How does a small helical protein hold on to a surface where aromatic and aliphatic side chains lie among charged ones? It has to cover the oily parts without stranding polar groups that would otherwise be paired with water. That is the problem posed by this site on an IDEAL domain-containing protein from Mesobacillus. Every structure and binding effect described here is computed rather than measured.

The target: MFRHFIASNSFEHKIECFCADRHHAGQVTIQIGDIIELTNERKFIEEQGWYFLICMSDGRHFYLALEDLENYYVSGYLFSLVDLELKVNYCKYKINVALDTGDEATFMEFTCKLMKSRQLKEEIEKHLEHIEA

The starting binder, 92 residues long: SFREFEKLKGSLEGILAKLMMQDDDDDNSEVVKEIIEIAKKLKEQTDDPEEIEKLEQGIDHLENPPHVPKEVLARIITLLMFIIAGIEMDKN

A model of the two together, with the target as the first chain:
């Protein structure tokens, strides 16, 4: 099951306030390299739908709507380890083809994408190793 | 049913494992067929118009561009996992 996602972009997420004492705490900033774990806890909020309890790599917990998770994922803000492994492999393939054909534009583009993807992959791998250890 | 959703999740995990073991220039037409069949089964399991539209758009996308990078297929599989989760929670 895919439970861990790493942020590839910095973005602000609007926290749903379910308790009276949090009525003015509105947002969490998710930074590049932050890791989100989907816990097993689910919560149904009337008229809003299903939420996952998530744990961030810094220890913070909040509820994330399934619709928001889907939108962040589709927008390319969140990647699983598998996503990053396949992206790294694809970038290497594109670079090799670009070298064979002398395509400088493709080489530069995918070299940049490869470097970024490797950094994110290393970060999430380190996190998963600590959990399993 | 609950057992059918567990079977579909298992199939999606199996497809993902296949993608992890293949080279990017390998033919993935069988994997695409498997994903389409699962998406069609999920479409039969929901009455939510938004979920049906998402599934129809995904099926159309897979059928009309006949070659899709393996990284894109993995993201589609993950989105199908999210759809299954939503359907399961709505039925409980």
């Amino acid at each position: 099951m895919f439970r861990h996602f790493i942020a590839s972009n910095s973005f602000e997420h609007k926290i749903e306030c379910f308790c009276a004492d949090r009525h003015h705490a509105g947002q969490v900033t998710i930074q590049i390299g932050d890791i989100i774990e989907l816990t097993n806890e689910r919560k149904f909020i009337e008229e809003q739908g299903w939420y996952f309890l998530i744990c961030m790599s810094d220890g913070r917990h909040f509820y994330l709507a399934l619709e928001d998770l889907e939108n962040y994922y589709v927008s390319g803000y969140l990647f699983s380890l598998v996503d990053l492994e396949l992206k790294v492999n694809y970038c290497k393939y594109k670079i090799n083809v670009a070298l064979d054909t002398g395509d400088e534009a493709t080489f530069m583009e995918f070299t940049c994408k490869l470097m970024k993807s490797r950094q994110l992959k290393e970060e999430i791998e380190k996190h998963l190793e600590h959990i399993e250890a | 049913s609950f057992r059918e959703f567990e079977k579909l999740k298992g199939s999606l995990e199996g497809i993902l494992a296949k993608l992890m073991m293949q080279d990017d220039d390998d033919d993935n037409s069988e994997v695409v067929k498997e994903i389409i069949e699962i998406a069609k089964k999920l479409k039969e399991q929901t009455d939510d118009p938004e979920e049906i539209e998402k599934l129809e758009q995904g099926i159309d996308h897979l059928e009309n561009p006949p070659h899709v990078p393996k990284e894109v297929l993995a993201r589609i599989i993950t989105l199908l996992m999210f759809i299954i989760a939503g359907i399961e929670m709505d039925k409980n």

Each design makes one substitution in the binder and is compared with the working design, the best so far.

True or false: the M89->A design would outperform the starting binder.

Prediction: False, it would underperform. In binder helix 4, M89 lies against target R42, W50 and F52. Alanine keeps the backbone hydrogen bond and some contact with W50 but loses the other partners, suggesting that the side chain's reach matters.

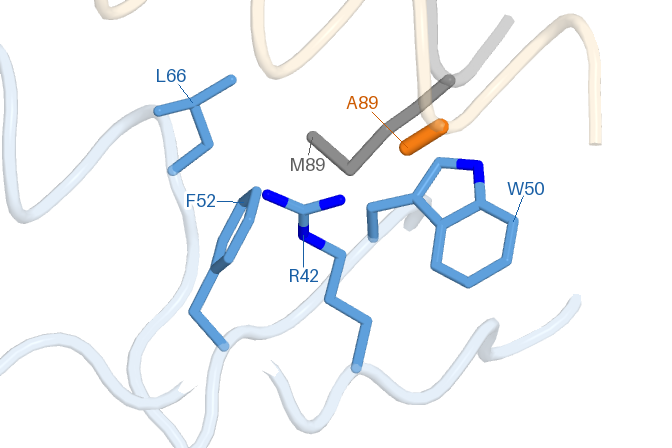
M89->A beside target R42, W50 and F52, with the old side chain gray, the new one orange and target residues blue. Only one of the repeated predictions is pictured each time, with dashes for its possible hydrogen bonds; some don't hold up in repeat predictions, and the text doesn't count them.

Does L16->K damage the interface?

Prediction: Yes, binding likely suffers badly. L16, in binder helix 1, rests on target F2. With lysine, the complex cannot be modelled reliably, perhaps because a charge is poorly tolerated in this oily contact.

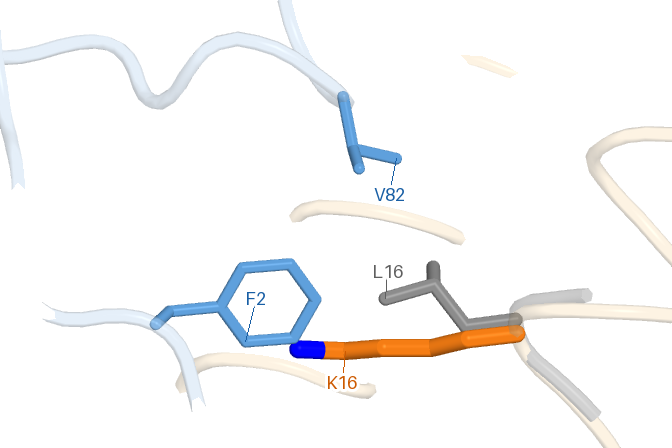
L16->K, laid onto the earlier design's pose, near target F2 and V82.

What does F82->Y do to affinity?

Prediction: It lowers it sharply. F82, in binder helix 4, nestles among target F5, L69, E70 and Y73. Tyrosine hydrogen-bonds to the backbone of target F2 and gains M1, L38 and L66, but leaves E70 and Y73. The hydroxyl seems to draw the ring out of its seat, at a cost the new contacts do not repay.

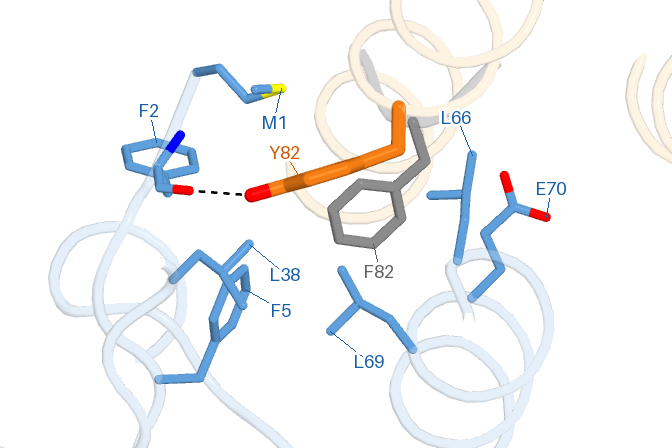
F82->Y among target M1, F2, F5, L38, L66, L69 and E70.

Should we prioritize E13->I when choosing binders to make?

Prediction: No, binding falls. E13, in binder helix 1, only grazes target M1, and isoleucine finds no lasting partner. So small a change in contacts does not explain the loss.

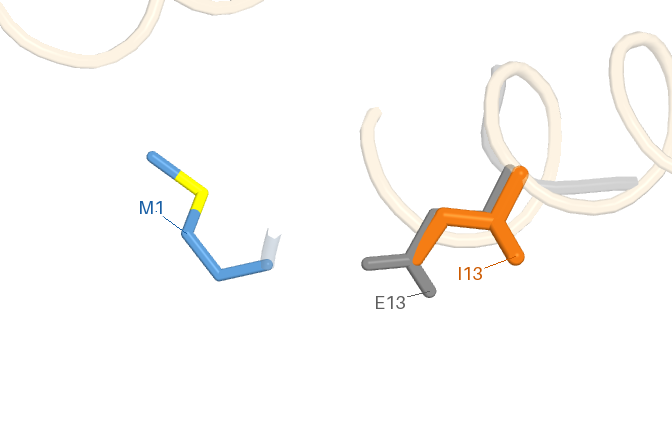
E13->I near target M1.

Does the A85->D design retain less affinity than the working design?

Prediction: No, it retains about the same. In binder helix 4, A85 brushes target F52, and aspartate makes fuller contact with it. The position apparently tolerates a charge, but we keep alanine.

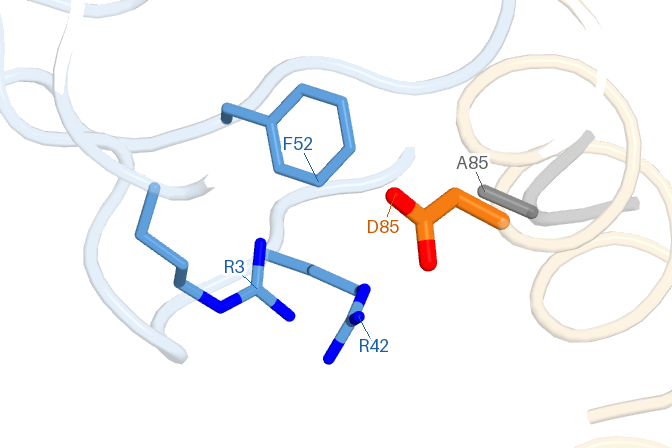
A85->D with target R3, R42 and F52.

How does F82->M affect complex formation?

Prediction: It is strongly disfavoured. The ring's contacts with target F5, L69, E70 and Y73 give way to a complex with no dependable arrangement. Methionine is hydrophobic but slender and flexible, so oiliness alone seems insufficient.

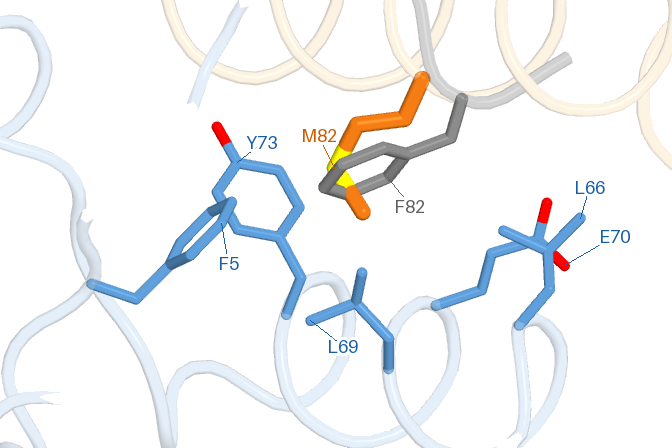
F82->M with target F5, L66, L69, E70 and Y73.

True or false: the F82->G design would outperform the working design.

Prediction: False, it would fall far behind. Again no trustworthy binding mode emerges. Glycine offers nothing to fill the same pocket, and it may also loosen the binder's helix.

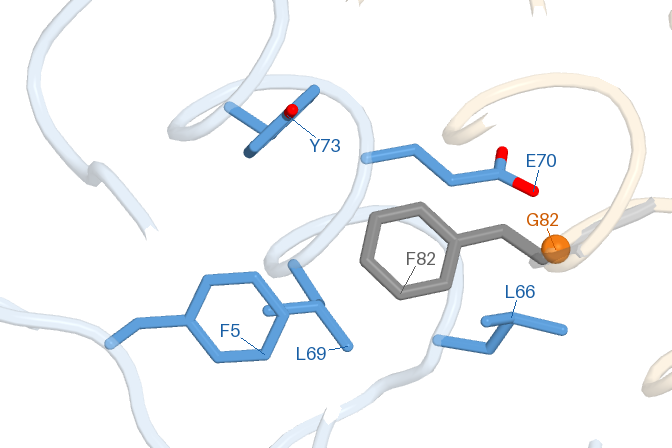
F82->G, laid onto the earlier design's pose, with target F5, L69, E70 and Y73.

Is R75->A harmful to the interface?

Prediction: Yes, binding likely suffers. R75, in binder helix 4, forms a salt bridge with target D83, hydrogen-bonds to the backbone of Y73 and L78, and leans on Y73 and F79. Alanine keeps only a nonpolar contact with Y73, and losing the rest probably accounts for the drop.

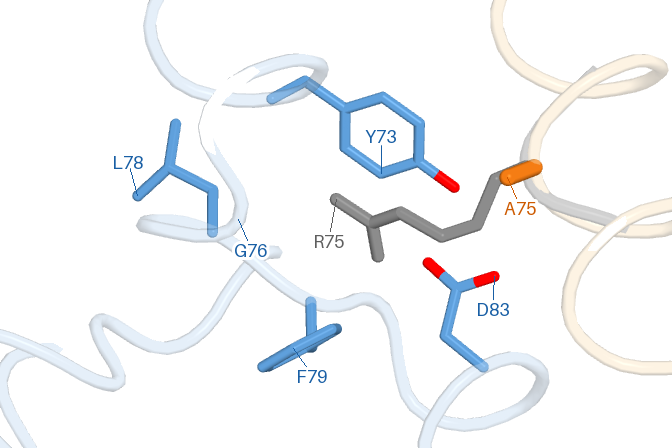
R75->A with target Y73, L78, F79 and D83.

What happens to affinity with M81->Q?

Prediction: It rises. M81, in binder helix 4, has no consistent partner, whereas glutamine settles against target M1, which binder F82 now touches too. Engaging the start of the target chain may be what helps. This becomes the working design.

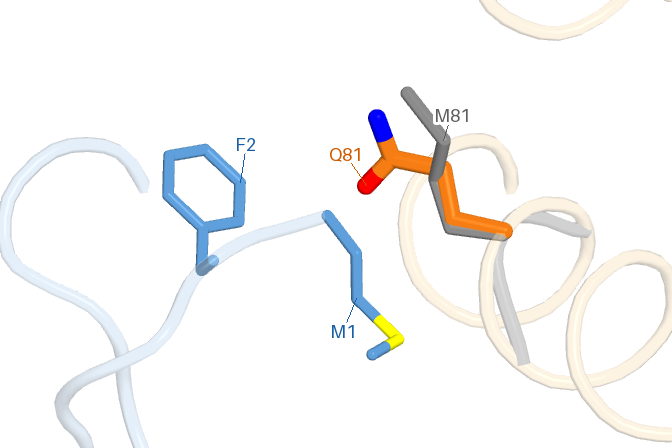
M81->Q beside target M1 and F2.

With Q81 in place, should we prioritize M89->A?

Prediction: No, binding falls here too. Alanine touches target W50 and hydrogen-bonds to its backbone, but gives up R42 and F52. Binder Q81, F82 and A85 also lose target M1, hinting that the long methionine steadies this stretch of helix.

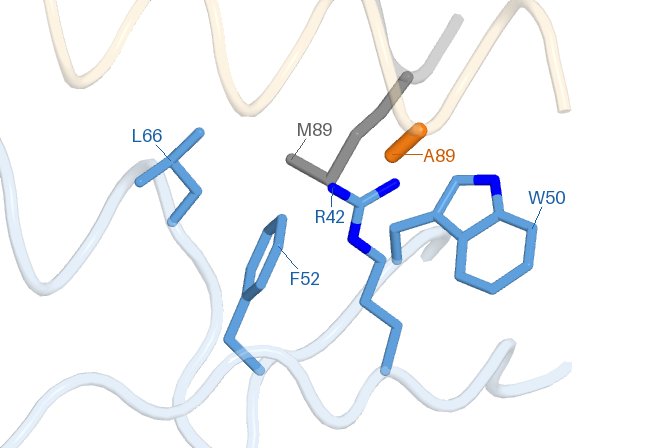
M89->A with target R42, W50, F52 and L66.

Does the E71->M design retain less affinity than the working design?

Prediction: No, it holds more. E71, in binder helix 4, lies against target L86 and K87 without forming a salt bridge. Methionine keeps both and adds target Y90, and an uncharged chain plausibly suits these largely nonpolar contacts better. We carry M71 forward alongside Q81.

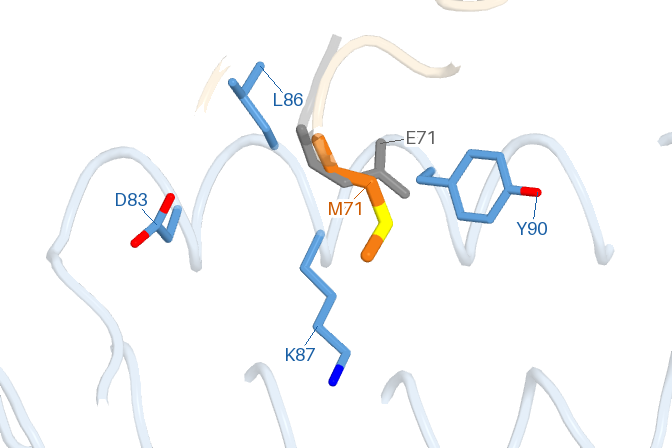
E71->M with target D83, L86, K87 and Y90.

What is the outcome of F82->L for complex formation?

Prediction: It is disfavoured. Leucine keeps target M1, L69 and E70 and gains L66, but loses the aromatic F5 and Y73. Binder L79 also slips off Y73. A branched side chain seems only a partial stand-in for the flat ring.

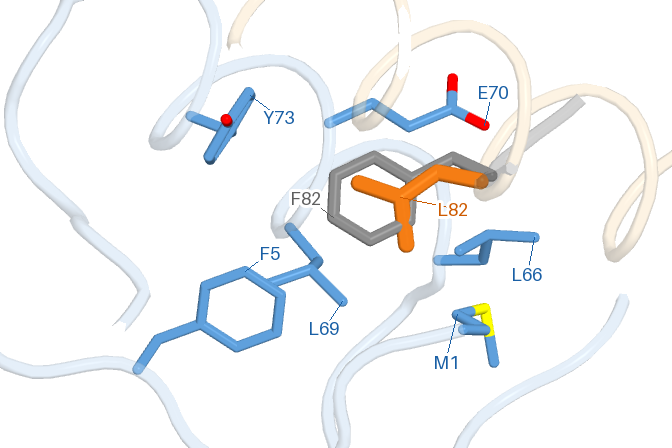
F82->L among target M1, F5, L66, L69, E70 and Y73.

True or false: the R75->M design would outperform the working design.

Prediction: False, it would do far worse. Methionine has much of arginine's length but cannot replace its salt bridge to target D83 or its hydrogen bonds. The modelled placement becomes uncertain, so contacts cannot tell us why this drop is steeper than alanine's.

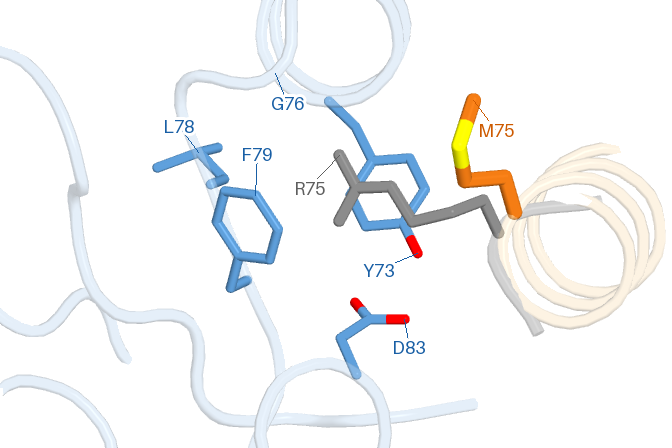
R75->M, laid onto the earlier design's pose, with target Y73, L78, F79 and D83.

Does K70->N weaken the interface?

Prediction: No, it likely benefits binding. Both lysine and asparagine, in binder helix 4, merely skim target L86, so the contacts leave the gain unexplained. N70 joins Q81 and M71 in the working design.

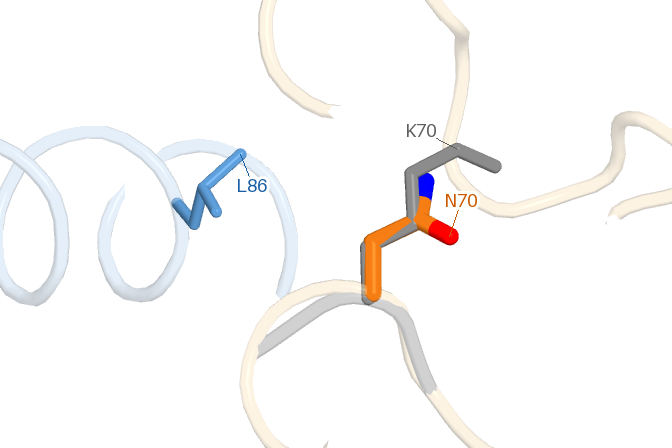
K70->N near target L86.

What does A85->V do to affinity?

Prediction: Nothing meaningful. Alanine by now touches target M1, and valine keeps that contact while adding F52. As with aspartate, extra contact brings no clear gain, so A85 stays.

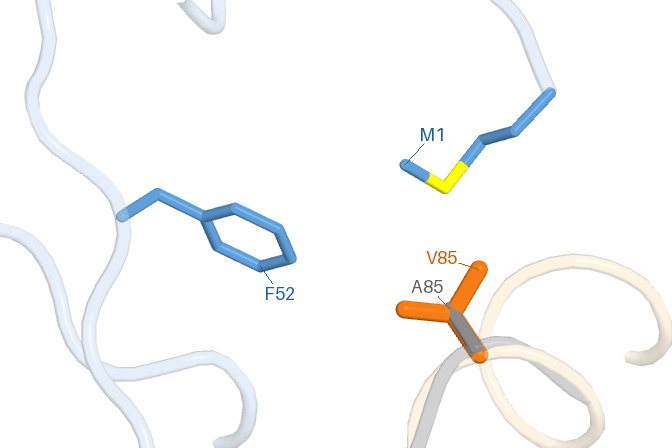
A85->V with target M1 and F52.

Does M20->V deserve priority?

Prediction: Not particularly; binding is about unchanged. M20, in binder helix 1, spans target V82, E85 and L86. The shorter valine reaches only V82, but binder L19 picks up L86, which may compensate. We keep methionine.

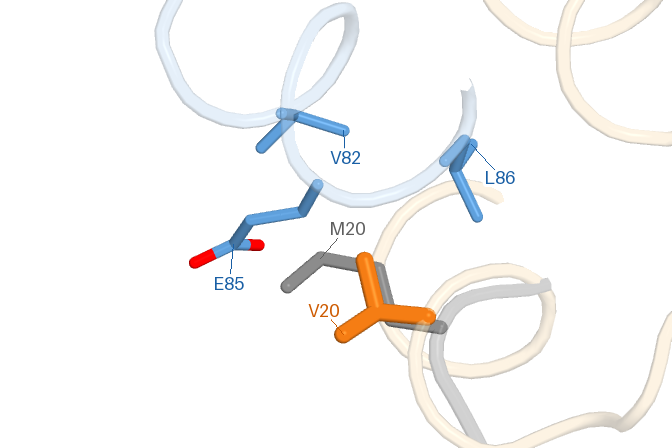
M20->V with target V82, E85 and L86.

Does the R75->W design retain less affinity than the working design?

Prediction: Yes, it retains less. Tryptophan lies against target Y73 and V74, but the salt bridge, the backbone hydrogen bonds and the F79 contact disappear. Elsewhere, binder L16 leaves target F2, and binder Q81 and A85 leave target M1. Bulk appears no replacement for arginine's polar network.

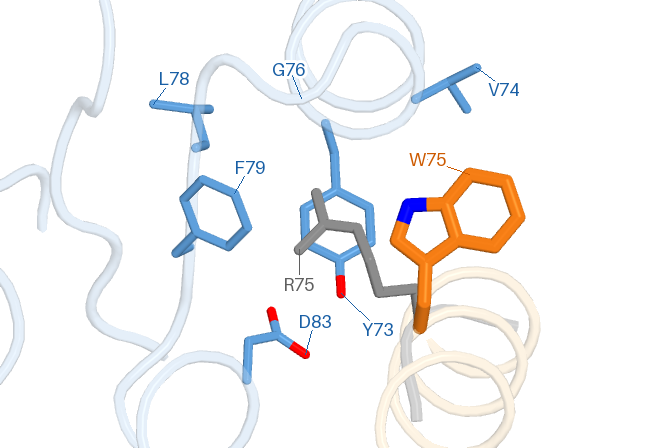
R75->W with target Y73, V74, L78, F79 and D83.

How does D24->E affect complex formation?

Prediction: It is essentially unaffected. D24, in a binder loop, touches target Y90 and Y93 and hydrogen-bonds to the backbone of Y90. Glutamate keeps both tyrosine contacts without that bond, which therefore seems dispensable. Aspartate stays.

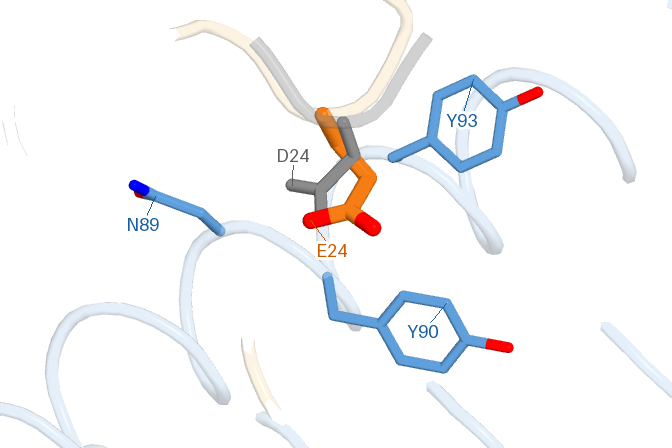
D24->E with target N89, Y90 and Y93.

The best design overall combines M81->Q, E71->M and K70->N. It is predicted to bind far better than the starting binder, and its interface is modelled with confidence.

Its sequence: SFREFEKLKGSLEGILAKLMMQDDDDDNSEVVKEIIEIAKKLKEQTDDPEEIEKLEQGIDHLENPPHVPNMVLARIITLLQFIIAGIEMDKN

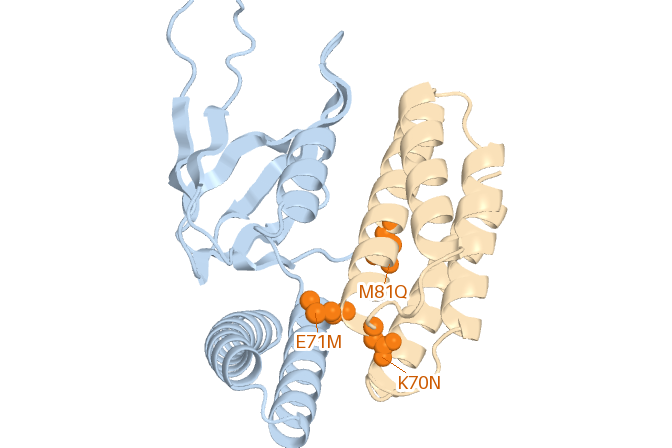
The final complex, with the target pale blue, the binder pale orange and the side chains that differ from the start as orange spheres.

So what does this target want from a binder? The predictions favor an interface carried mainly by binder helix 4. Position 82 needs phenylalanine among target F5, L69, E70 and Y73, since tyrosine, methionine, leucine and glycine all fare worse. Position 75 needs arginine to pair with target D83 and the nearby backbone, a job that neither small nor large nonpolar side chains take over. Position 89 prefers methionine's reach across target R42, W50 and F52, and in helix 1, position 16 prefers leucine against target F2.

Around that core, the predictions favor methionine at binder position 71 against target L86, K87 and Y90, glutamine at 81 beside target M1 and, for unclear reasons, asparagine at 70. Binder positions 20, 24 and 85 tolerate the substitutions tried. What the predictions discourage is lysine at 16, isoleucine at 13, trimming 89 to alanine, and giving up either the phenyl ring at 82 or the arginine at 75.